# Fitting a minibinder to a fungal peptidyl-tRNA hydrolase

The site on this peptidyl-tRNA hydrolase, from Fungi incertae sedis, mixes greasy side chains with charged ones. An 84-residue minibinder must cover the former without stranding the latter away from water or a partner.

Target: MFIVMRKDLVKVMCVLQWPLGSVVAQGSHAAVAAIWKYREDARVKEYTDNIESMHKVVLSTKNEASLLKMAENLKQKSIPYYLWTEQPENTPTCLATVPVMRSDLGDALKQCSLFR

Starting binder: GLEDELEAFLEWFLAEAERNGYEGEEALDFFDEATFEFLKALKRKGYSDEEILEAHAALNAFDNKMDEAYEEEEEREHRRRHLN

Predicted complex (target, then binder):
């Protein structure tokens, strides 16, 4: 499973001195939503059947515009994903793909870097 | 207030980028780092979380415009190279 975080939001959360748990919660929201929405997908069933090995790669992208571009790239490759939005402004904050291999992504997320 | 802070920051950024000769991706990278320092400065001055989030949103909109302008300039330059 690939999770894409907005680097600019993580930096803003750091400036505001929000707890690190807030960052973890964002990625967790996307991951849980993706699994639940696509729970009938064979890839999701296989992933959750092996709970000891539910691997996740957490990536980062620059801002909202680049996150939406990553979402569009995934859509063009027919890779299901969940775009998490925060209320009340309905602001996209992160996304999670259904469980896939890195090779299935092709170049969809090549502009992302590993979240550090 | 906040509008004055944003105006002063953007004015400073454009002058500093020009002075250093930052173009394209270098200017975008510099803006990202400068934005982070600016938001930290707002926090130290006592601006509220809501005001800092508002400032971030405004700077993100400027960043998008700068990104679009860079893409348009690359397109024009590519077109010129193929007109020979």
């Amino acid at each position: 499973m690939f999770i894409v975080m907005r680097k600019d939001l993580v930096k803003v959360m750091c400036v505001l001195q929000w707890p690190l748990g807030s960052v973890v919660a964002q990625g967790s929201h996307a991951a849980v939503a993706a699994i639940w929405k696509y729970r009938e997908d064979a890839r999701v069933k296989e992933y959750t059947d092996n709970i000891e090995s539910m691997h996740k790669v957490v990536l980062s992208t620059k801002n909202e515009a680049s996150l939406l571009k990553m979402a569009e790239n995934l859509k063009q490759k027919s890779i299901p994903y969940y775009l998490w939005t925060e209320q009340p402004e309905n602001t996209p904050t992160c996304l999670a793909t259904v469980p896939v291999m890195r090779s299935d992504l092709g170049d969809a997320l090549k502009q992302c870097s590993l979240f550090r | 207030g906040l509008e004055d802070e944003l105006e002063a920051f953007l004015e400073w950024f454009l002058a500093e980028a020009e002075r250093n000769g930052y173009e394209g991706e270098e200017a975008l990278d510099f803006f990202d780092e400068a934005t982070f320092e600016f938001l930290k400065a707002l926090k130290r001055k006592g601006y509220s979380d809501e005001e800092i989030l508002e400032a971030h949103a405004a700077l993100n909109a400027f960043d998008n415009k700068m990104d679009e302008a860079y893409e348009e300039e690359e397109e024009r330059e590519h077109r010129r190279r193929h007109l020979n």

All structures and outcomes here are model predictions, untested by experiment. Each candidate makes swaps in the binder and is compared with the reference, the best design so far.

## D49E and D67T

Q: Is predicted binding worse or better with D49E and D67T?

A: Better, so this becomes the reference. On binder helix 3, D49 packs against target L16; the longer E49 also reaches target W18, packing and hydrogen bonding there. T67 grazes target K62, where D67 had no steady contact. The added reach may help, though neither swap is tested alone.

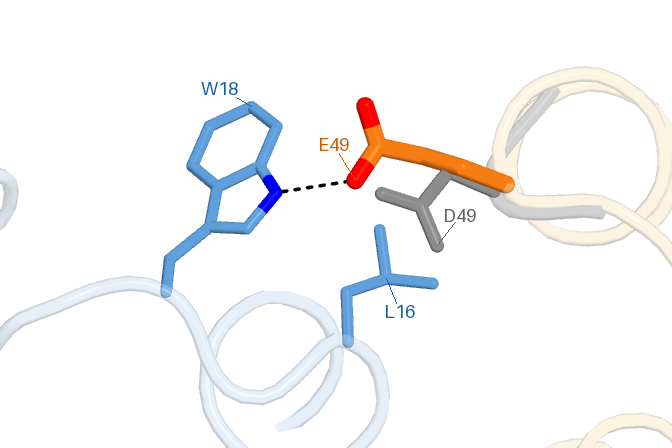
D49E beside target L16 and W18, with the old side chain gray, the new one orange and target residues blue. The close-ups each come from a single predicted structure, whose polar contacts are dashed; a bond that most other predictions lack is treated as absent in the text.

## F36E and E49V

Q: Do F36E and E49V make this a weaker binder in the model?

A: Yes, weaker, and the reference stands. On helix 2, F36 covers target K11 and V15; E36 forms a salt bridge with K11 but leaves V15. V49 keeps target L16 and loses W18. The new charge pair apparently cannot repay the lost packing.

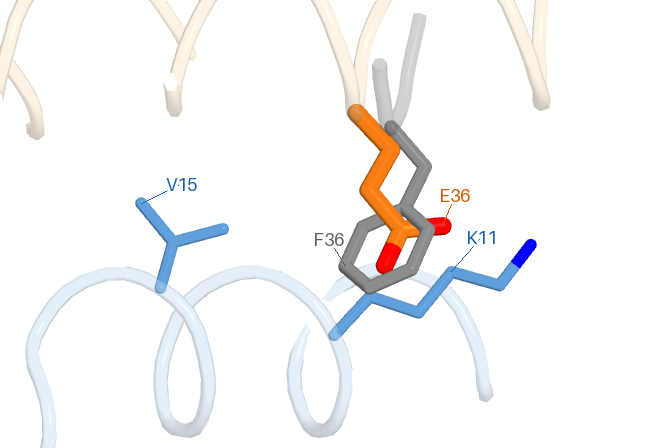
F36E with target K11 and V15.

## H56A and K65A

Q: Are H56A and K65A predicted to compromise binding?

A: No, binding is about the same, and the reference stays. On helix 3, A56 still touches target V12 but gives up histidine's hydrogen bond to D8. Position 65 has no steady contact either way. That bond may be dispensable, or offset as binder N60 gains one to target R6.

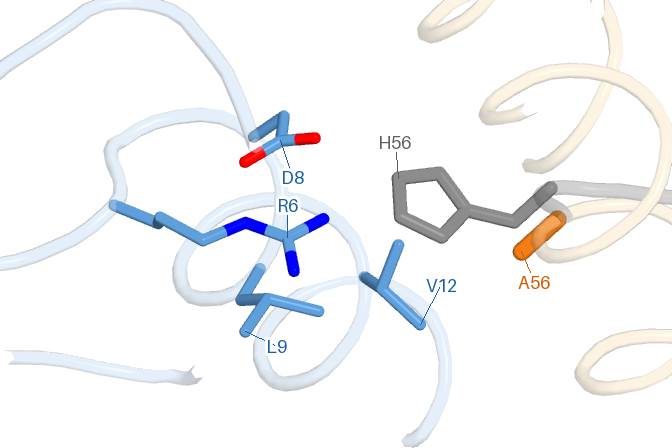
H56A with target R6, D8, L9 and V12.

## E49I and L53I

Q: Does modelled binding get worse or better with E49I and L53I?

A: Far worse, so both are dropped. In the reference, both positions rest on target L16, and E49 also engages W18. The candidate has no reliable bound arrangement to inspect. Isoleucine branches near the backbone and may fit this stretch of helix 3 poorly.

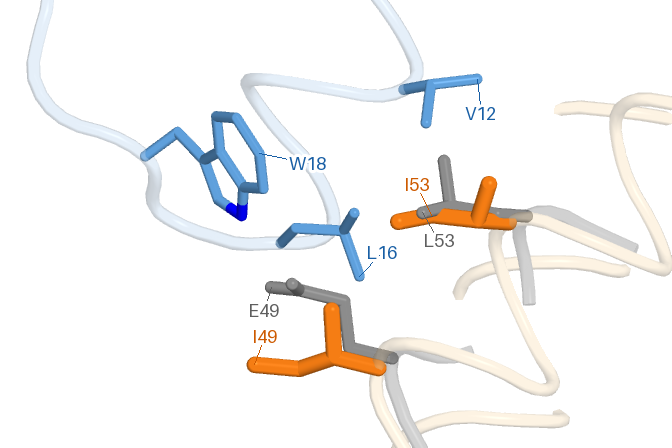
E49I and L53I with target V12, L16 and W18.

## I52V and N64P

Q: Is a weaker binder expected from I52V and N64P?

A: Yes, much weaker, and neither is kept. Binder I52 packs against target L16, while N64 brushes target A65. The model cannot place the candidate with confidence. Valine shortens a greasy contact and proline can disrupt helix 3, so either could be responsible.

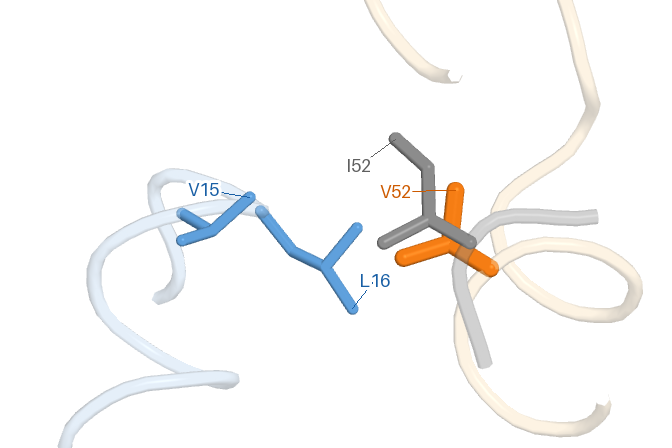
I52V with target V15 and L16.

## L28D and E49I

Q: Do L28D and E49I compromise predicted binding?

A: Yes, severely, and the reference holds. Binder L28, on helix 2, has a backbone hydrogen bond to target K62, and E49 contacts L16 and W18. Again no dependable complex emerges. E49I now appears in both this collapse and an earlier one, suggestive evidence, although it never acts alone.

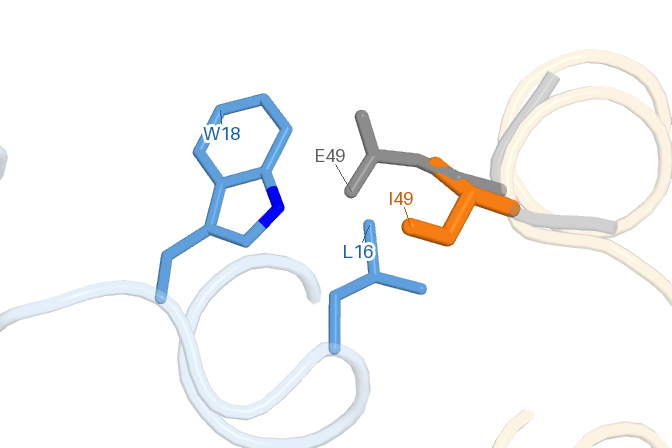
E49I with target L16 and W18.

## F36Y and H56W

Q: Is computed binding worse or better with F36Y and H56W?

A: Worse, so both are discarded. Y36 keeps phenylalanine's contacts with target K11 and V15. W56 spreads over target R6, D8, L9 and V12 but loses the hydrogen bond to D8. Since alanine is tolerated here, bulk seems a likelier problem than the missing bond.

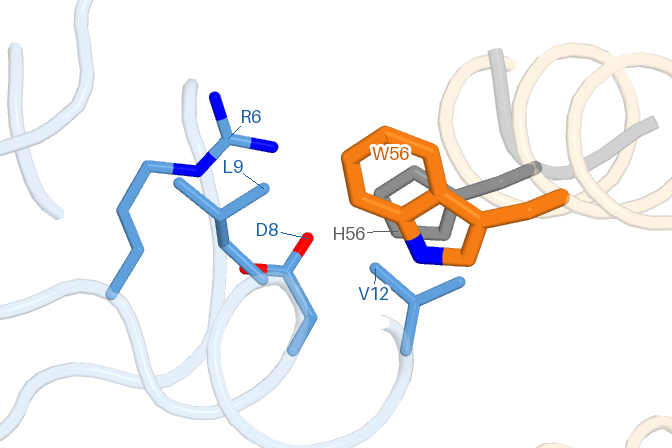
H56W with target R6, D8, L9 and V12.

## D32L and E50D

Q: Do D32L and E50D weaken the binder in the model?

A: No, they strengthen it, giving a new reference. On helix 2, D32 pairs with target K62; L32 instead lies against K7, D8 and K11, plausibly exploiting the lysines' greasy stems. Binder D29 takes over the K62 salt bridge, F36 gains target C14, and N60 bonds to R6. Position 50 has no steady contact before or after.

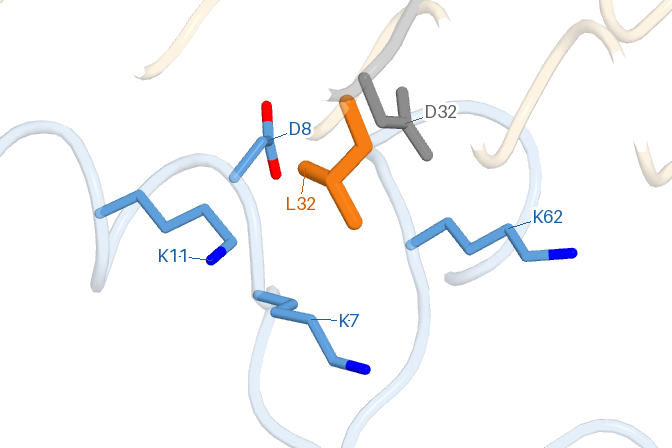
D32L with target K7, D8, K11 and K62.

## L32Q and N64R

Q: Is binding expected to suffer with L32Q and N64R?

A: Yes, greatly, and the reference is unchanged. Polar Q32 leaves target K7, D8 and K11 to hydrogen bond with K62's backbone. R64 replaces asparagine's hydrogen bonds to target E64 and A65 with a salt bridge to E64. Binder F36 loses target C14 and L39 loses V15, suggesting that helix 2 sits less snugly.

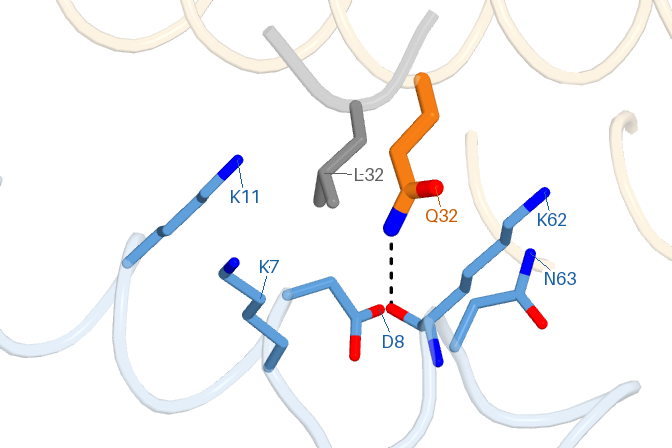
L32Q with target K7, D8, K11, K62 and N63.

## D29E and D63E

Q: Is predicted binding worse or better with D29E and D63E?

A: Far worse, so neither carries forward. Binder D29 forms a salt bridge with target K62, and binder D63 hydrogen bonds to target N63. Both swaps preserve charge, yet no convincing complex is found. Side-chain length may matter beside this target loop.

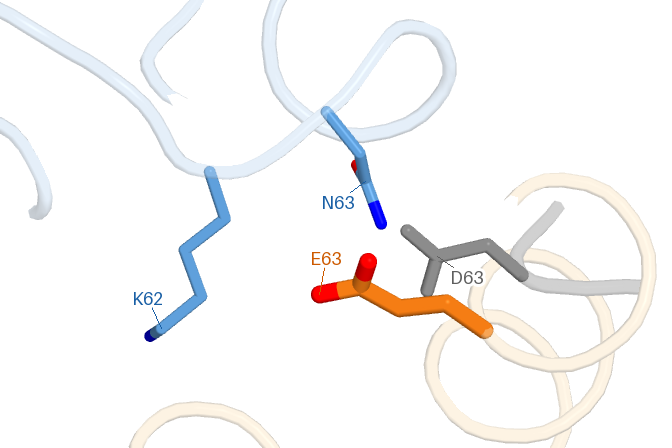
D63E with target K62 and N63.

## K40F and L53F

Q: Do K40F and L53F give a weaker binder in the model?

A: Yes, weaker, and both are set aside. On helix 2, position 40 only skims target V15 as either residue. F53 extends leucine's contact with target L16 to V12 and W18. Touching more residues need not mean fitting better, and the contacts alone do not explain the decline.

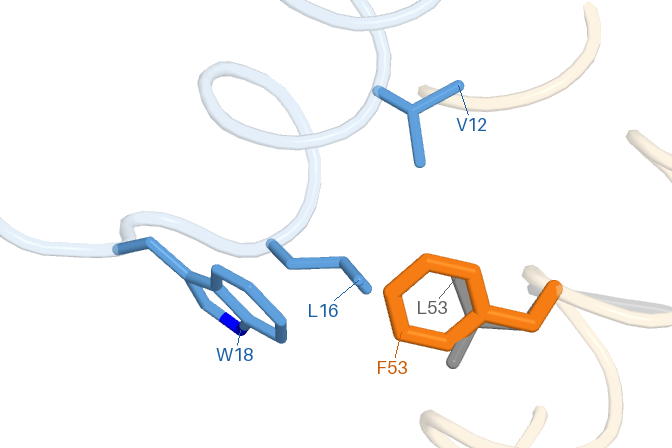
L53F with target V12, L16 and W18.

## H56Y and E71D

Q: Will H56Y and E71D compromise modelled binding?

A: Yes, badly, so the reference remains. Y56 keeps the hydrogen bond to target D8 and the V12 contact but loses L9. Position 71, late in helix 3, hardly reaches target K69 either way. Binder L32 loses target K11 and F36 loses C14, perhaps because the larger ring shifts the binder.

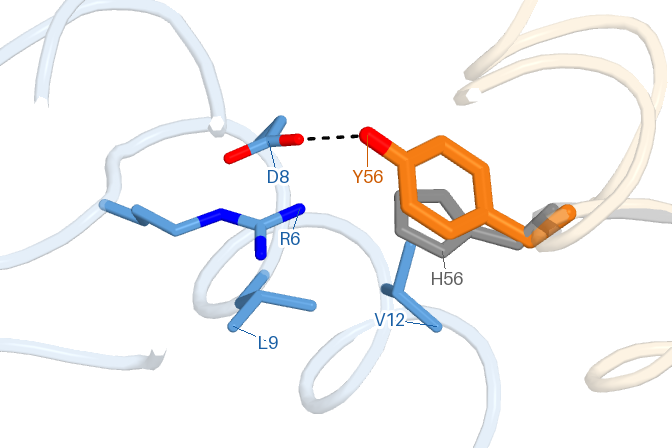
H56Y with target R6, D8, L9 and V12.

## E33D and E49P

Q: Is expected binding worse or better with E33D and E49P?

A: Neither; it is about unchanged, and the reference is retained. On helix 2, the shorter D33 loses its salt bridge to target K11. P49 gives up target W18 and only grazes L16. Proline is often tolerated near a helix's start, but the contacts do not explain why these losses cost so little.

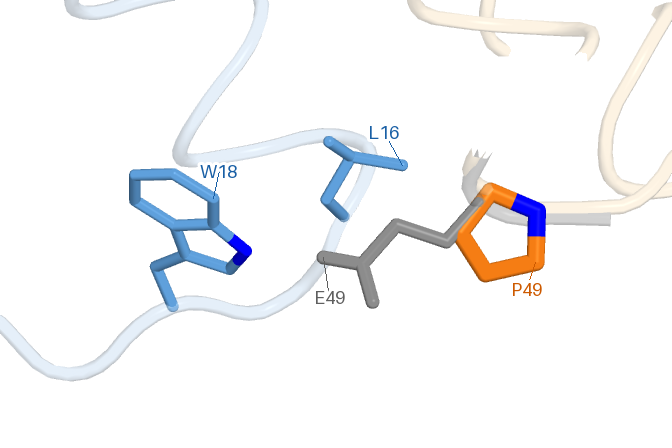
E49P with target L16 and W18.

## E33D and D63S

Q: Do E33D and D63S make the predicted binding weaker?

A: No, stronger, and this becomes the reference. Here D33 keeps the salt bridge to target K11. Binder S63 hydrogen bonds to target N63, as aspartate did, and adds a backbone hydrogen bond. A small, neutral side chain may suit this loop, even though binder L32 and F36 shed some packing.

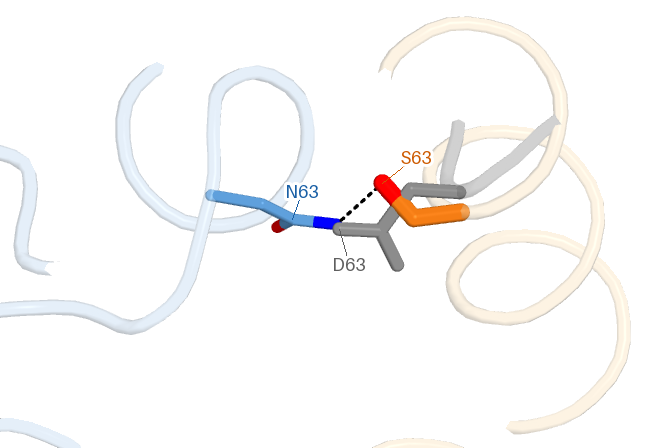
D63S with target N63.

## F36A and E49F

Q: Are F36A and E49F computed to compromise binding?

A: Yes, binding suffers, and both are rejected. A36 still touches target K11 and V15, with much less surface. F49 packs against target W18 but loses the hydrogen bond and L16. Binder L39 and L53 also slip off target V15 and L16, respectively, suggesting poorer coverage of the greasy patch.

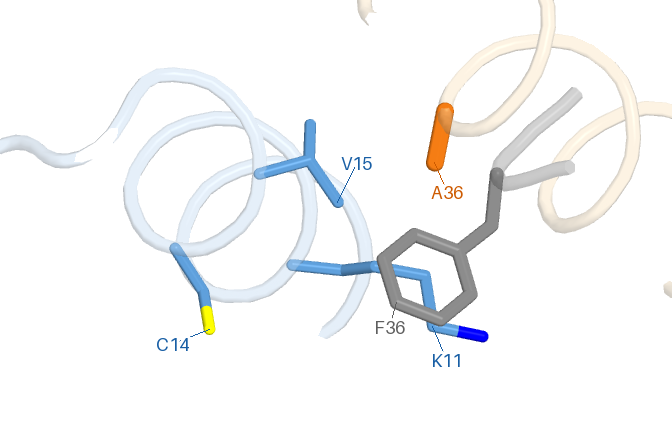
F36A with target K11, C14 and V15.

## L32E and L39I

Q: Is modelled binding worse or better with L32E and L39I?

A: Worse, so the reference stays. L32 now rests against target K62; E32 keeps that contact and adds N63, but brings negative charge near target D8, probably causing repulsion. I39 touches target V15 as leucine does. Binder D33 also loses its salt bridge to K11.

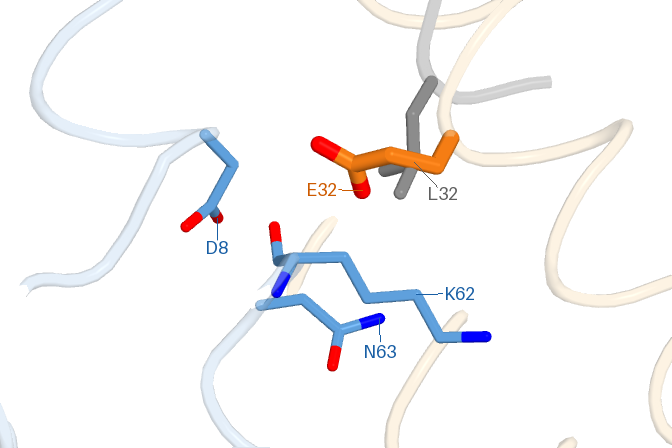
L32E with target D8, K62 and N63.

## What this target wants

The best design carries D32L, E33D, D49E, E50D, D63S and D67T. Its predicted binding is far better than the starting binder's, with a confidently modelled interface.

Final binder: GLEDELEAFLEWFLAEAERNGYEGEEALDFFLDATFEFLKALKRKGYSEDEILEAHAALNAFSNKMTEAYEEEEEREHRRRHLN

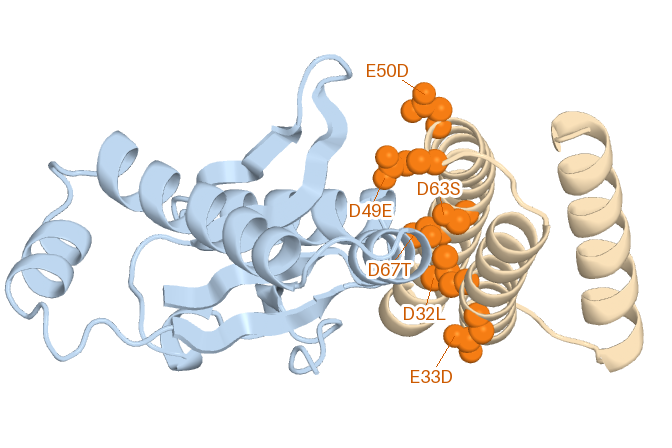
The final complex, with the target pale blue, the binder pale orange and side chains that differ from the start as orange spheres.

The predictions favor a greasy center: binder F36 and L39 on target V15, and I52 and L53 on L16. Beside it, E49 reaches target W18, though proline is tolerated there. Position 56 appears to suit histidine or something small, and position 32 leucine.

Around the rim, they favor acids at binder 25 and 29 for target K62 and at 33 for K11. Neutral polar side chains supply hydrogen bonds: binder N60 to target R6 and E64, S63 and T67 to N63, and N64 to A65's backbone.

They argue against larger rings at 53 or 56, replacing F36, branched side chains at 49, polar residues at 32, proline at 64, and lengthening the acids at 29 and 63. Because the swaps come in pairs, each single-position preference remains an inference.